Recognizing a strand and loop on glycine cleavage system protein H

A protein surface that mixes aromatic rings, amides and charged groups asks several things of a binder at once. Rings offer nonpolar area to cover, while polar groups need partners to replace the water they lose on burial. This is the problem facing an antibody Fv modelled against glycine cleavage system protein H from Enterobacterales.

The target sequence is: MKTKVMKFTPYFEWVNHYYQAQYRVGITEFAQQTLGEIVYLELPQPGSLVKKDEPCGFVESRKSVVDILAPLSGVIVAENRSLIMNPKQINQSPYEEGWLFTIETDDTQQWNSLLESEPHLENGRGIQND

The starting antibody is: VH: EVQLVESGGGLVKPGGSLRLSCAASGYSIDDYSTHWVRQAPGKGLEWIGYIDAEHDTDHYNEKFKTRFTISVDKAKNSAYLQMNSLRAEDTAVYYCTRSKGTRSGFDYWGQGTLVTVSS VL: DIQMTQSPSSLSASVGDRVTITCRASEDIMSKLAWYQQKPGKVPKLLIYDASSLQTGVPSRFSGTGSGTDYTLTISSLQPEDVATYFCQQNLNPALTFGQGTKLEIK

Structure prediction before any mutation:
Amino acid sequence: MKTKVMKFTPYFEWVNHYYQAQYRVGITEFAQQTLGEIVYLELPQPGSLVKKDEPCGFVESRKSVVDILAPLSGVIVAENRSLIMNPKQINQSPYEEGWLFTIETDDTQQWNSLLESEPHLENGRGIQND
Amino acid sequence: EVQLVESGGGLVKPGGSLRLSCAASGYSIDDYSTHWVRQAPGKGLEWIGYIDAEHDTDHYNEKFKTRFTISVDKAKNSAYLQMNSLRAEDTAVYYCTRSKGTRSGFDYWGQGTLVTVSS
Amino acid sequence: DIQMTQSPSSLSASVGDRVTITCRASEDIMSKLAWYQQKPGKVPKLLIYDASSLQTGVPSRFSGTGSGTDYTLTISSLQPEDVATYFCQQNLNPALTFGQGTKLEIK
Repeated sequence: MKTKVMKFTPYFEWVNHYYQAQYRVGITEFAQQTLGEIVYLELPQPGSLVKKDEPCGFVESRKSVVDILAPLSGVIVAENRSLIMNPKQINQSPYEEGWLFTIETDDTQQWNSLLESEPHLENGRGIQND
Repeated sequence: EVQLVESGGGLVKPGGSLRLSCAASGYSIDDYSTHWVRQAPGKGLEWIGYIDAEHDTDHYNEKFKTRFTISVDKAKNSAYLQMNSLRAEDTAVYYCTRSKGTRSGFDYWGQGTLVTVSS
Repeated sequence: DIQMTQSPSSLSASVGDRVTITCRASEDIMSKLAWYQQKPGKVPKLLIYDASSLQTGVPSRFSGTGSGTDYTLTISSLQPEDVATYFCQQNLNPALTFGQGTKLEIK
């Protein structure tokens, strides 16, 4: 598999194109480091509709619970079921085995609007450079 | 008119290499994913892999991943299948075909090119 | 990988018969299923996409139904030119997989 173009949200999520109109979503290395060991999660179920920037699941670490915000509007077509029994995979391999779910959308405008690079951290929040 | 034309098939000895070409016309290869599919004589269809030139994304059937490589030349509106370490079991007709968007089908296929791997 | 199992592997039928071919996926494929026809000596031809949508130029006697793991191709009134091998294919998740094929002959 070749190195893929990776895009980002201001919420420290990454998005890769996966197959056809399907985009794979996860959290960044920075996010998993900040959260610490992940112990539980809830992912949107296949068949669900999600809307960009709205909560669609959450990740729970030993320290906190953080919402997962949908990076794109669309239909969920897959969730990473391996994370149910091994949520630490998100810590160990956030960009590979730690993927969370796949969204199908034909809205190329939303894909094109995602950040081309990981946001800068200022004041403890991501800074979006458009 | 949408058309895909494969070429580059032929007779090759086991262990050899061969590069197949898929020339697309009537559409831009950037707008569709290009797939390679093969069919051994008298057998069913077997998906090899694909490339999406727009997103620079590829996937391979694990069976072929170490020996076969798919690539695109956007300027020539063409895709390629590089096959290395060929075996007798690789004897088949090789097709290129395309898909787009959310549709679950390959709407246009090339005519196929025969690869024969024999001593 | 998602396995696709077709049934039957072969069948013979008379002109005018209703013919059904089934395809079962090893997991839910969310109607991301295509049907292809391959006439002897010819390349595959798309008949049905997204489980039930008829491809342009395909006769209306062909139809597709199903959802989840179970899908069916129907030919409402078999014609002599329908002699072919029929394949289903899941298109939800790489590696993409085909059924083993159903060879259809005229009695």

Residues are numbered sequentially along each chain, without an antibody numbering scheme. All structures and changes in binding described here are computational predictions, and none has been checked by measurement.

In the starting model, both antibody chains gather around a target strand carrying H17, Y18 and Y19, and the loop that follows it at Q20. Target K2, V77, E104 and W111 provide further contacts. Each round makes one mutation in the parent sequence, meaning the best design so far, and is judged against it.

The opening round makes heavy-chain T57L, in CDR-H2, and predicted binding is unchanged. Threonine donates or accepts a hydrogen bond at target H17 and rests against both H17 and Y18. Leucine keeps the packing but has no hydroxyl for the bond. Its larger nonpolar surface may make up for the loss. The parent keeps threonine.

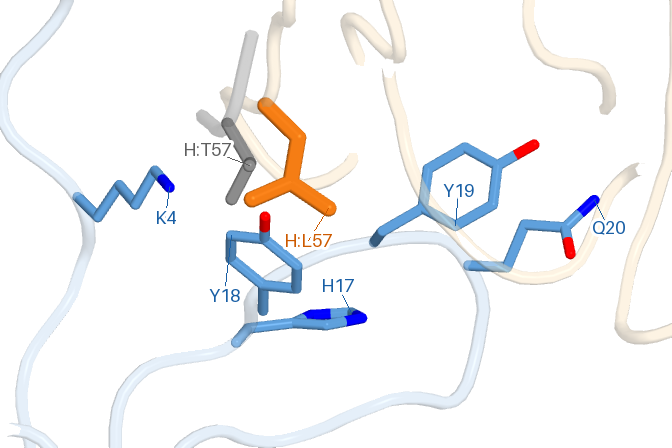
Heavy-chain T57L near target H17, Y18 and Y19, with the old side chain in gray, the new one in orange and target residues in blue. These views use one predicted model apiece and draw its polar contacts as dashes; only those that persist from model to model count as bonds in the text.

Light-chain K32T, in CDR-L1, gives a poorer predicted binder. Lysine forms a salt bridge with target E104, whereas the short, neutral threonine makes no lasting contact with the target. Heavy-chain R103 takes up a salt bridge with E104, and heavy-chain S33 gains a hydrogen bond to target Q20, but these apparently do not repay the loss. Lysine stays.

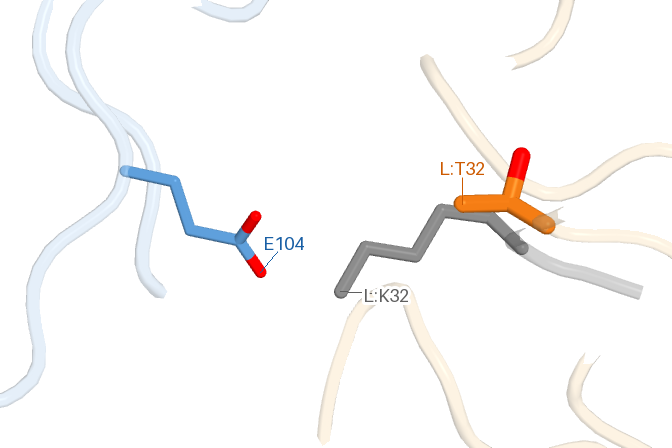
Light-chain K32T and target E104.

With heavy-chain T102D, in CDR-H3, predicted affinity is about the same. Threonine lies against target E104, while aspartate gives up that contact and places a negative charge near target D106. Like charges should repel, so the contacts do not account for the neutral result, although water may screen the pair. The mutation is not adopted.

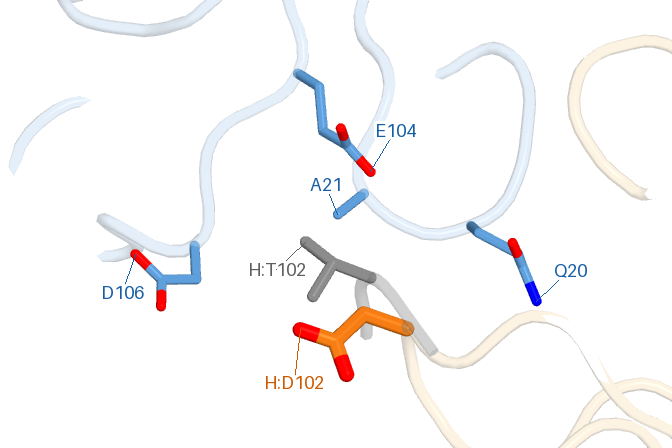
Heavy-chain T102D beside target E104 and D106.

Heavy-chain H55W, in CDR-H2, is predicted to be harmless but brings no clear gain. Histidine sits against target H17 and W111, and the larger tryptophan reaches Y23 as well. There is evidently room in the model for a bigger ring, yet touching another residue is not enough to displace the parent.

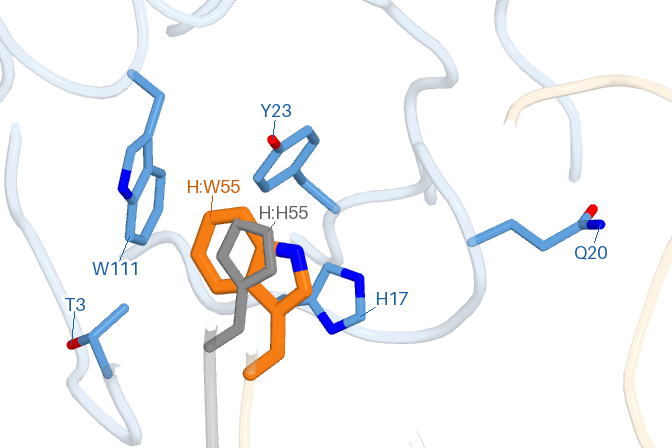
Heavy-chain H55W among target H17, Y23 and W111.

Predicted affinity decreases sharply with heavy-chain I51P, also in CDR-H2. Isoleucine only grazes target K2, and the proline variant cannot be placed on the target with confidence. So slight a contact is unlikely to explain the result. Proline removes a backbone NH and restricts the chain's geometry, which may disturb the strand that supports this binding loop. Isoleucine is retained.

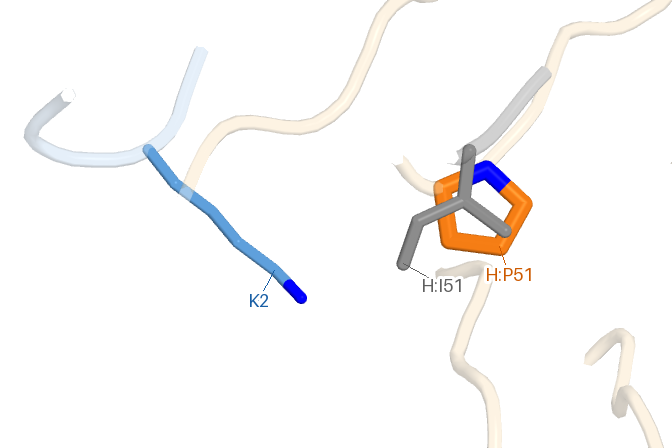
Heavy-chain I51P near target K2, with the variant laid onto the parent's pose.

Heavy-chain D58N, further along CDR-H2, makes a much poorer predicted binder. Aspartate has only marginal contact with target K2, and with asparagine the model finds no reliable binding orientation. The two side chains are nearly the same size, which points to the lost negative charge, but the contacts do not show why it should matter so much. The parent is unchanged.

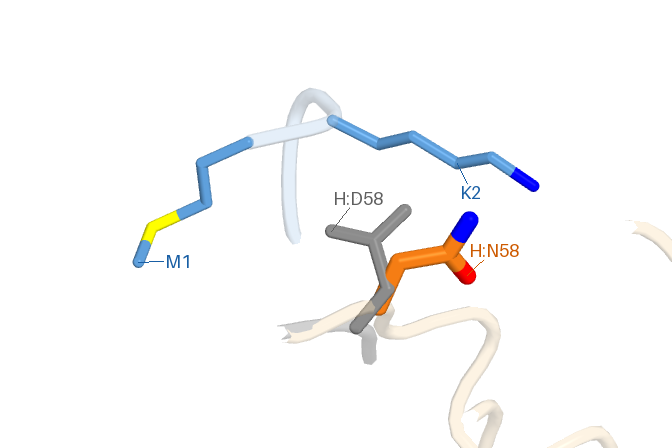
Heavy-chain D58N near target M1 and K2, with the variant superimposed on the parent's pose.

After heavy-chain G101N, in CDR-H3, predicted binding is essentially unchanged. The glycine backbone forms a hydrogen bond with target Q20. Asparagine loses this bond and only brushes Q20, while heavy-chain S33 gains a bond to the same glutamine. One polar partner seems to substitute for another, and glycine remains in place.

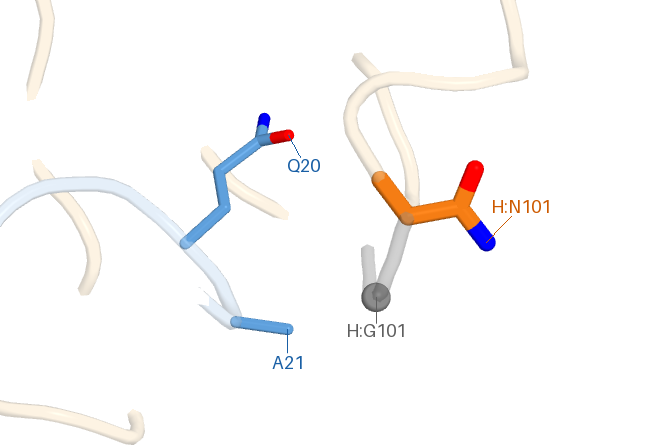
Heavy-chain G101N beside target Q20 and A21.

Heavy-chain H55F yields a better predicted binder. Phenylalanine keeps the histidine's contacts with target H17 and W111 and adds Y23. Tryptophan reaches the same three residues without a gain, so the list of neighbors cannot be the whole explanation. A compact ring with no polar nitrogen may fit this aromatic patch better and cost less to remove from water. H55F enters the parent sequence.

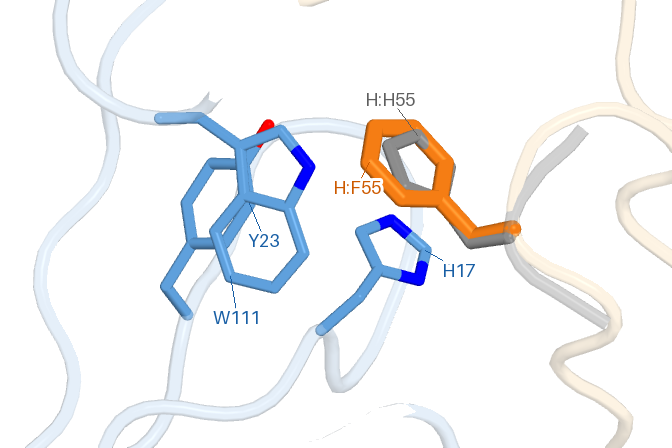
Heavy-chain H55F with target H17, Y23 and W111.

In CDR-H3, heavy-chain S99H is predicted to be harmful. Serine in the current parent makes a hydrogen bond to target Q20. Histidine also makes one, and presses against the glutamine besides, so no lost contact at this position explains the decline. The ring may crowd a space that suits a small hydroxyl group. Serine is kept.

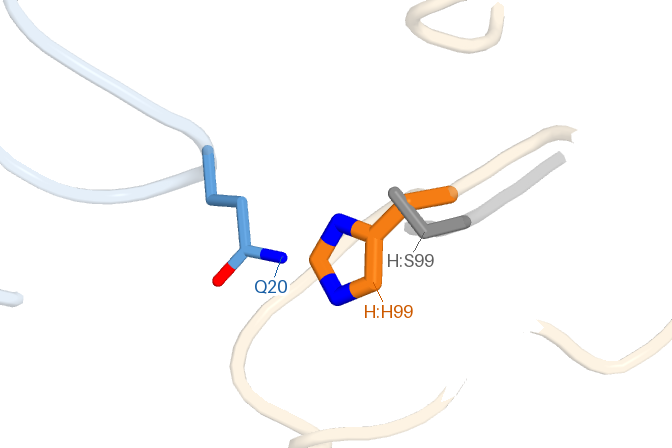
Heavy-chain S99H and target Q20.

Heavy-chain D56Y, in CDR-H2, leaves predicted affinity where it was. Aspartate lies along target K2 and forms a salt bridge with it, whereas tyrosine preserves only the packing. A salt bridge to a lysine so near the target's N-terminus may be worth little, or the ring may compensate for it. The parent retains aspartate.

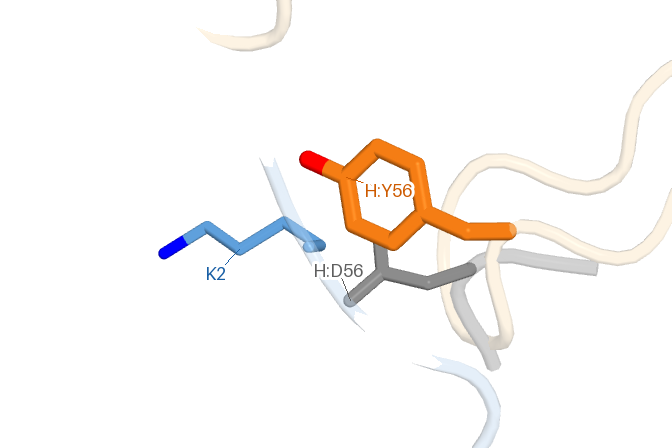
Heavy-chain D56Y and target K2.

Predicted affinity increases with heavy-chain Y50N, at the beginning of CDR-H2. In the current parent, tyrosine packs against target Y19, and the smaller asparagine maintains that contact. Nearby, heavy-chain D52 gains a hydrogen bond to the backbone of target Q20. Removing the bulky ring plausibly lets the loop settle more favorably against the target. Y50N is carried forward alongside H55F.

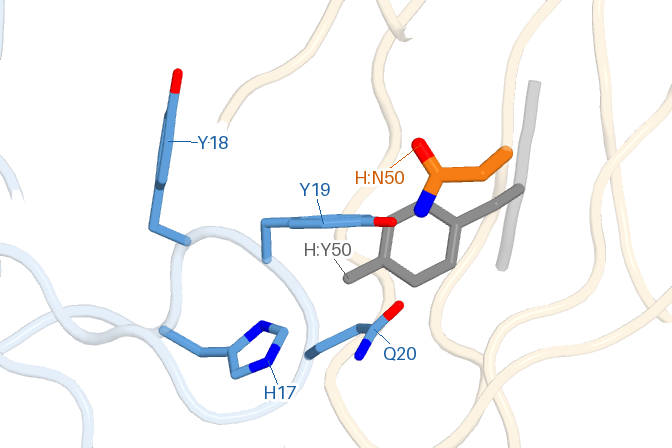
Heavy-chain Y50N beside target H17, Y18, Y19 and Q20.

Heavy-chain D58E is predicted to be harmless. Where aspartate scarcely meets target K2, glutamate forms a backbone-to-backbone hydrogen bond with it, to no clear benefit. The comparison with asparagine is informative: a longer acid is tolerated, while a neutral amide of the original size is not. This suggests that charge matters more than length here. Aspartate stays in the parent.

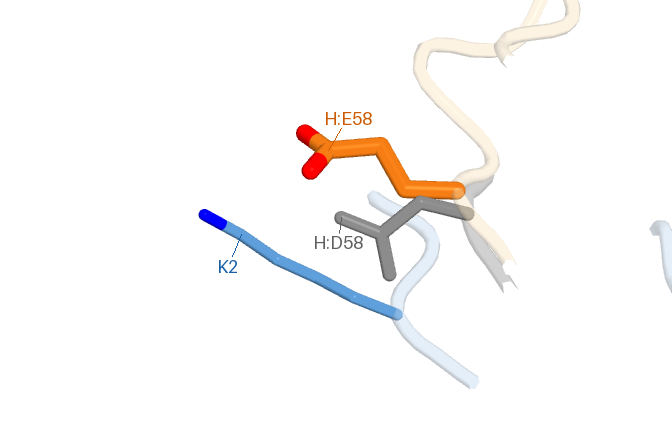
Heavy-chain D58E and target K2.

Predicted binding is reduced by heavy-chain F55T. In this parent, phenylalanine covers target V5, H17 and W111, but threonine reaches only H17. The effects spread along the loop: heavy-chain N50 loses contact with target Y19, and heavy-chain D52 loses both its packing against H17 and its bond to the Q20 backbone. The ring appears to help position its neighbors, and it is retained.

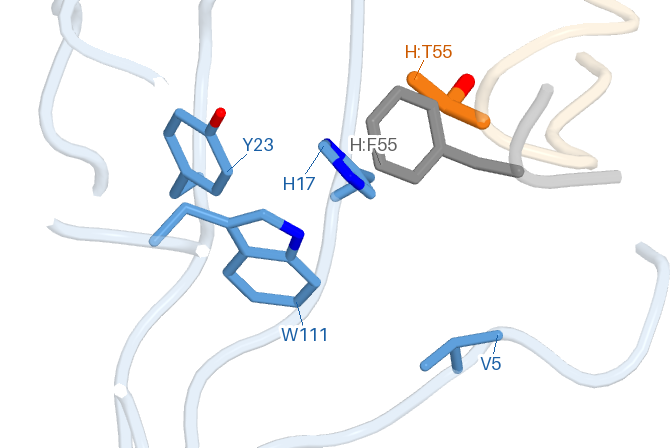
Heavy-chain F55T among target V5, H17, Y23 and W111.

Heavy-chain T102R produces a poorer predicted binder. Threonine touches target E104, and arginine extends across both E104 and D106, though without a salt bridge to either. Meanwhile, heavy-chain N50 loses target Y19, and heavy-chain D52 and S99 lose their hydrogen bonds to Q20. Since the small aspartate is tolerated here despite its charge, the likely difficulty is arginine's bulk shifting the interface. Threonine remains.

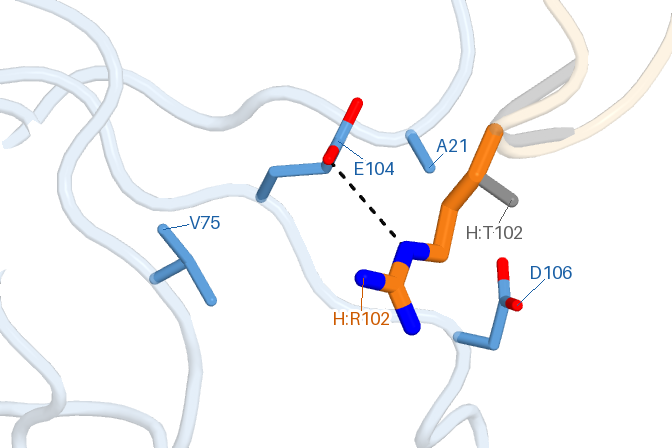
Heavy-chain T102R near target E104 and D106.

With heavy-chain F55G, predicted affinity decreases greatly. Phenylalanine's packing against target V5, H17 and W111 dwindles to faint contact with V5 and H17. Heavy-chain T57 also loses its hydrogen bond and packing at H17, and light-chain N93 loses its bond to target Y18. The larger penalty than with threonine fits the complete removal of the side chain, perhaps compounded by a more flexible loop. The parent keeps phenylalanine.

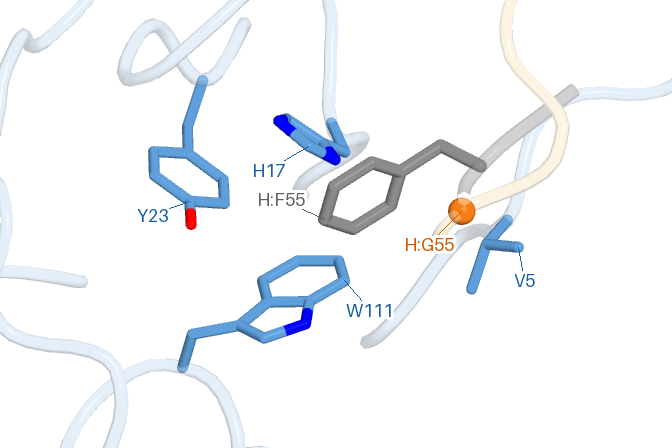
Heavy-chain F55G with target V5, H17, Y23 and W111.

Light-chain L96P, in CDR-L3, is predicted to be helpful. Leucine packs against target Y19, while proline hardly reaches it. Light-chain N91 gains a hydrogen bond to target Q20, and light-chain N93 loses one to Y18. That exchange does not by itself explain the gain, but proline may stiffen the loop in a useful shape or leave more room for Y19. L96P joins the parent sequence.

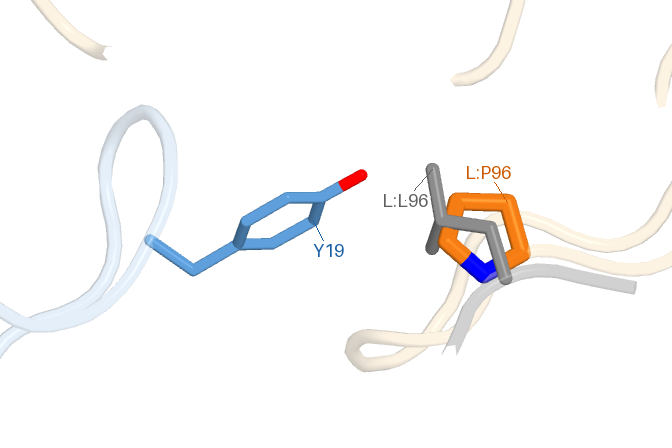
Light-chain L96P and target Y19.

Light-chain P96F gives a poorer predicted binder. Phenylalanine restores the packing against target Y19 that proline largely lacks, and the interface rearranges. Heavy-chain H35 and D52 gain hydrogen bonds to target Y19 and H17, respectively, and heavy-chain T57 gains contact with Y18. However, heavy-chain H59 loses contact with Y19, the heavy-chain R103 backbone loses its bond to Q20, and light-chain N91 loses its bond to Y19. As with leucine, filling this space seems less useful than what proline provides, so proline is kept.

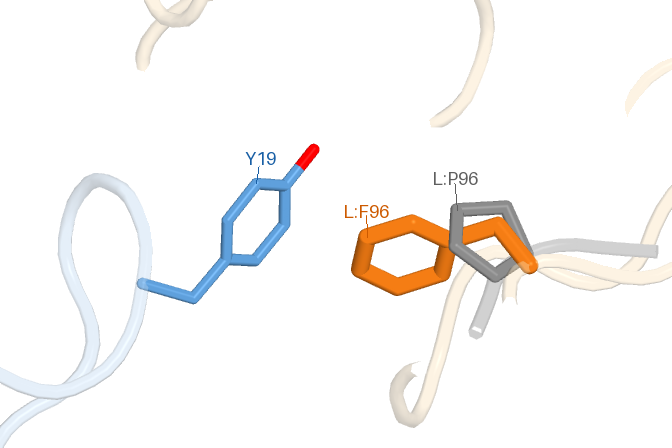
Light-chain P96F and target Y19.

The best design overall carries heavy-chain Y50N and H55F with light-chain L96P. It is a far better predicted binder than the starting antibody, and its interface is modelled with confidence.

Its sequence is: VH: EVQLVESGGGLVKPGGSLRLSCAASGYSIDDYSTHWVRQAPGKGLEWIGNIDAEFDTDHYNEKFKTRFTISVDKAKNSAYLQMNSLRAEDTAVYYCTRSKGTRSGFDYWGQGTLVTVSS VL: DIQMTQSPSSLSASVGDRVTITCRASEDIMSKLAWYQQKPGKVPKLLIYDASSLQTGVPSRFSGTGSGTDYTLTISSLQPEDVATYFCQQNLNPAPTFGQGTKLEIK

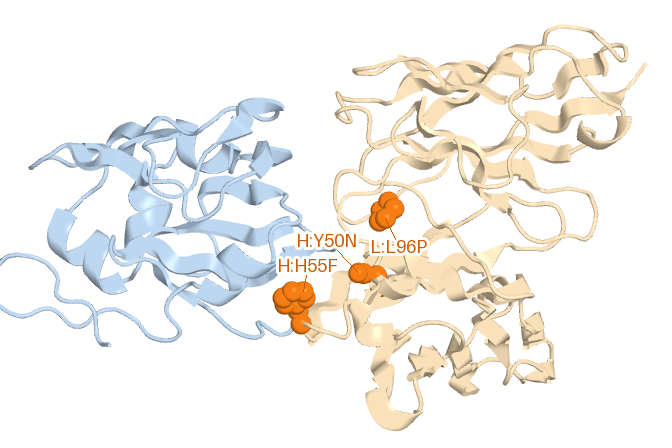
The final complex, with the target in pale blue, the antibody in pale orange and side chains that differ from the start as orange spheres.

The predictions favor a binder that surrounds target H17 through Q20 without crowding it. Target Y18 and Y19 are held by heavy-chain H35, N50 and H59 and light-chain N91 and P94. At this center, asparagine is preferred to tyrosine at heavy-chain 50, and proline to leucine or phenylalanine at light-chain 96. Target Q20 receives hydrogen bonds from heavy-chain D52 and S99, the heavy-chain G101 and R103 backbones, and light-chain N91. Serine suits heavy-chain 99 better than histidine does.

Around that center, the models favor phenylalanine at heavy-chain 55 for the patch formed by target H17, Y23 and W111, and lysine at light-chain 32 opposite target E104. They also favor an acid at heavy-chain 58 and a modest side chain at heavy-chain 102, while heavy-chain 56, 57 and 101 each tolerate the substitution tried. The choices to avoid are threonine or glycine at heavy-chain 55, proline at heavy-chain 51, asparagine at heavy-chain 58, arginine at heavy-chain 102 and threonine at light-chain 32. On this surface, predicted affinity appears to depend more on a side chain's fit with its neighbors than on how much of the target it touches.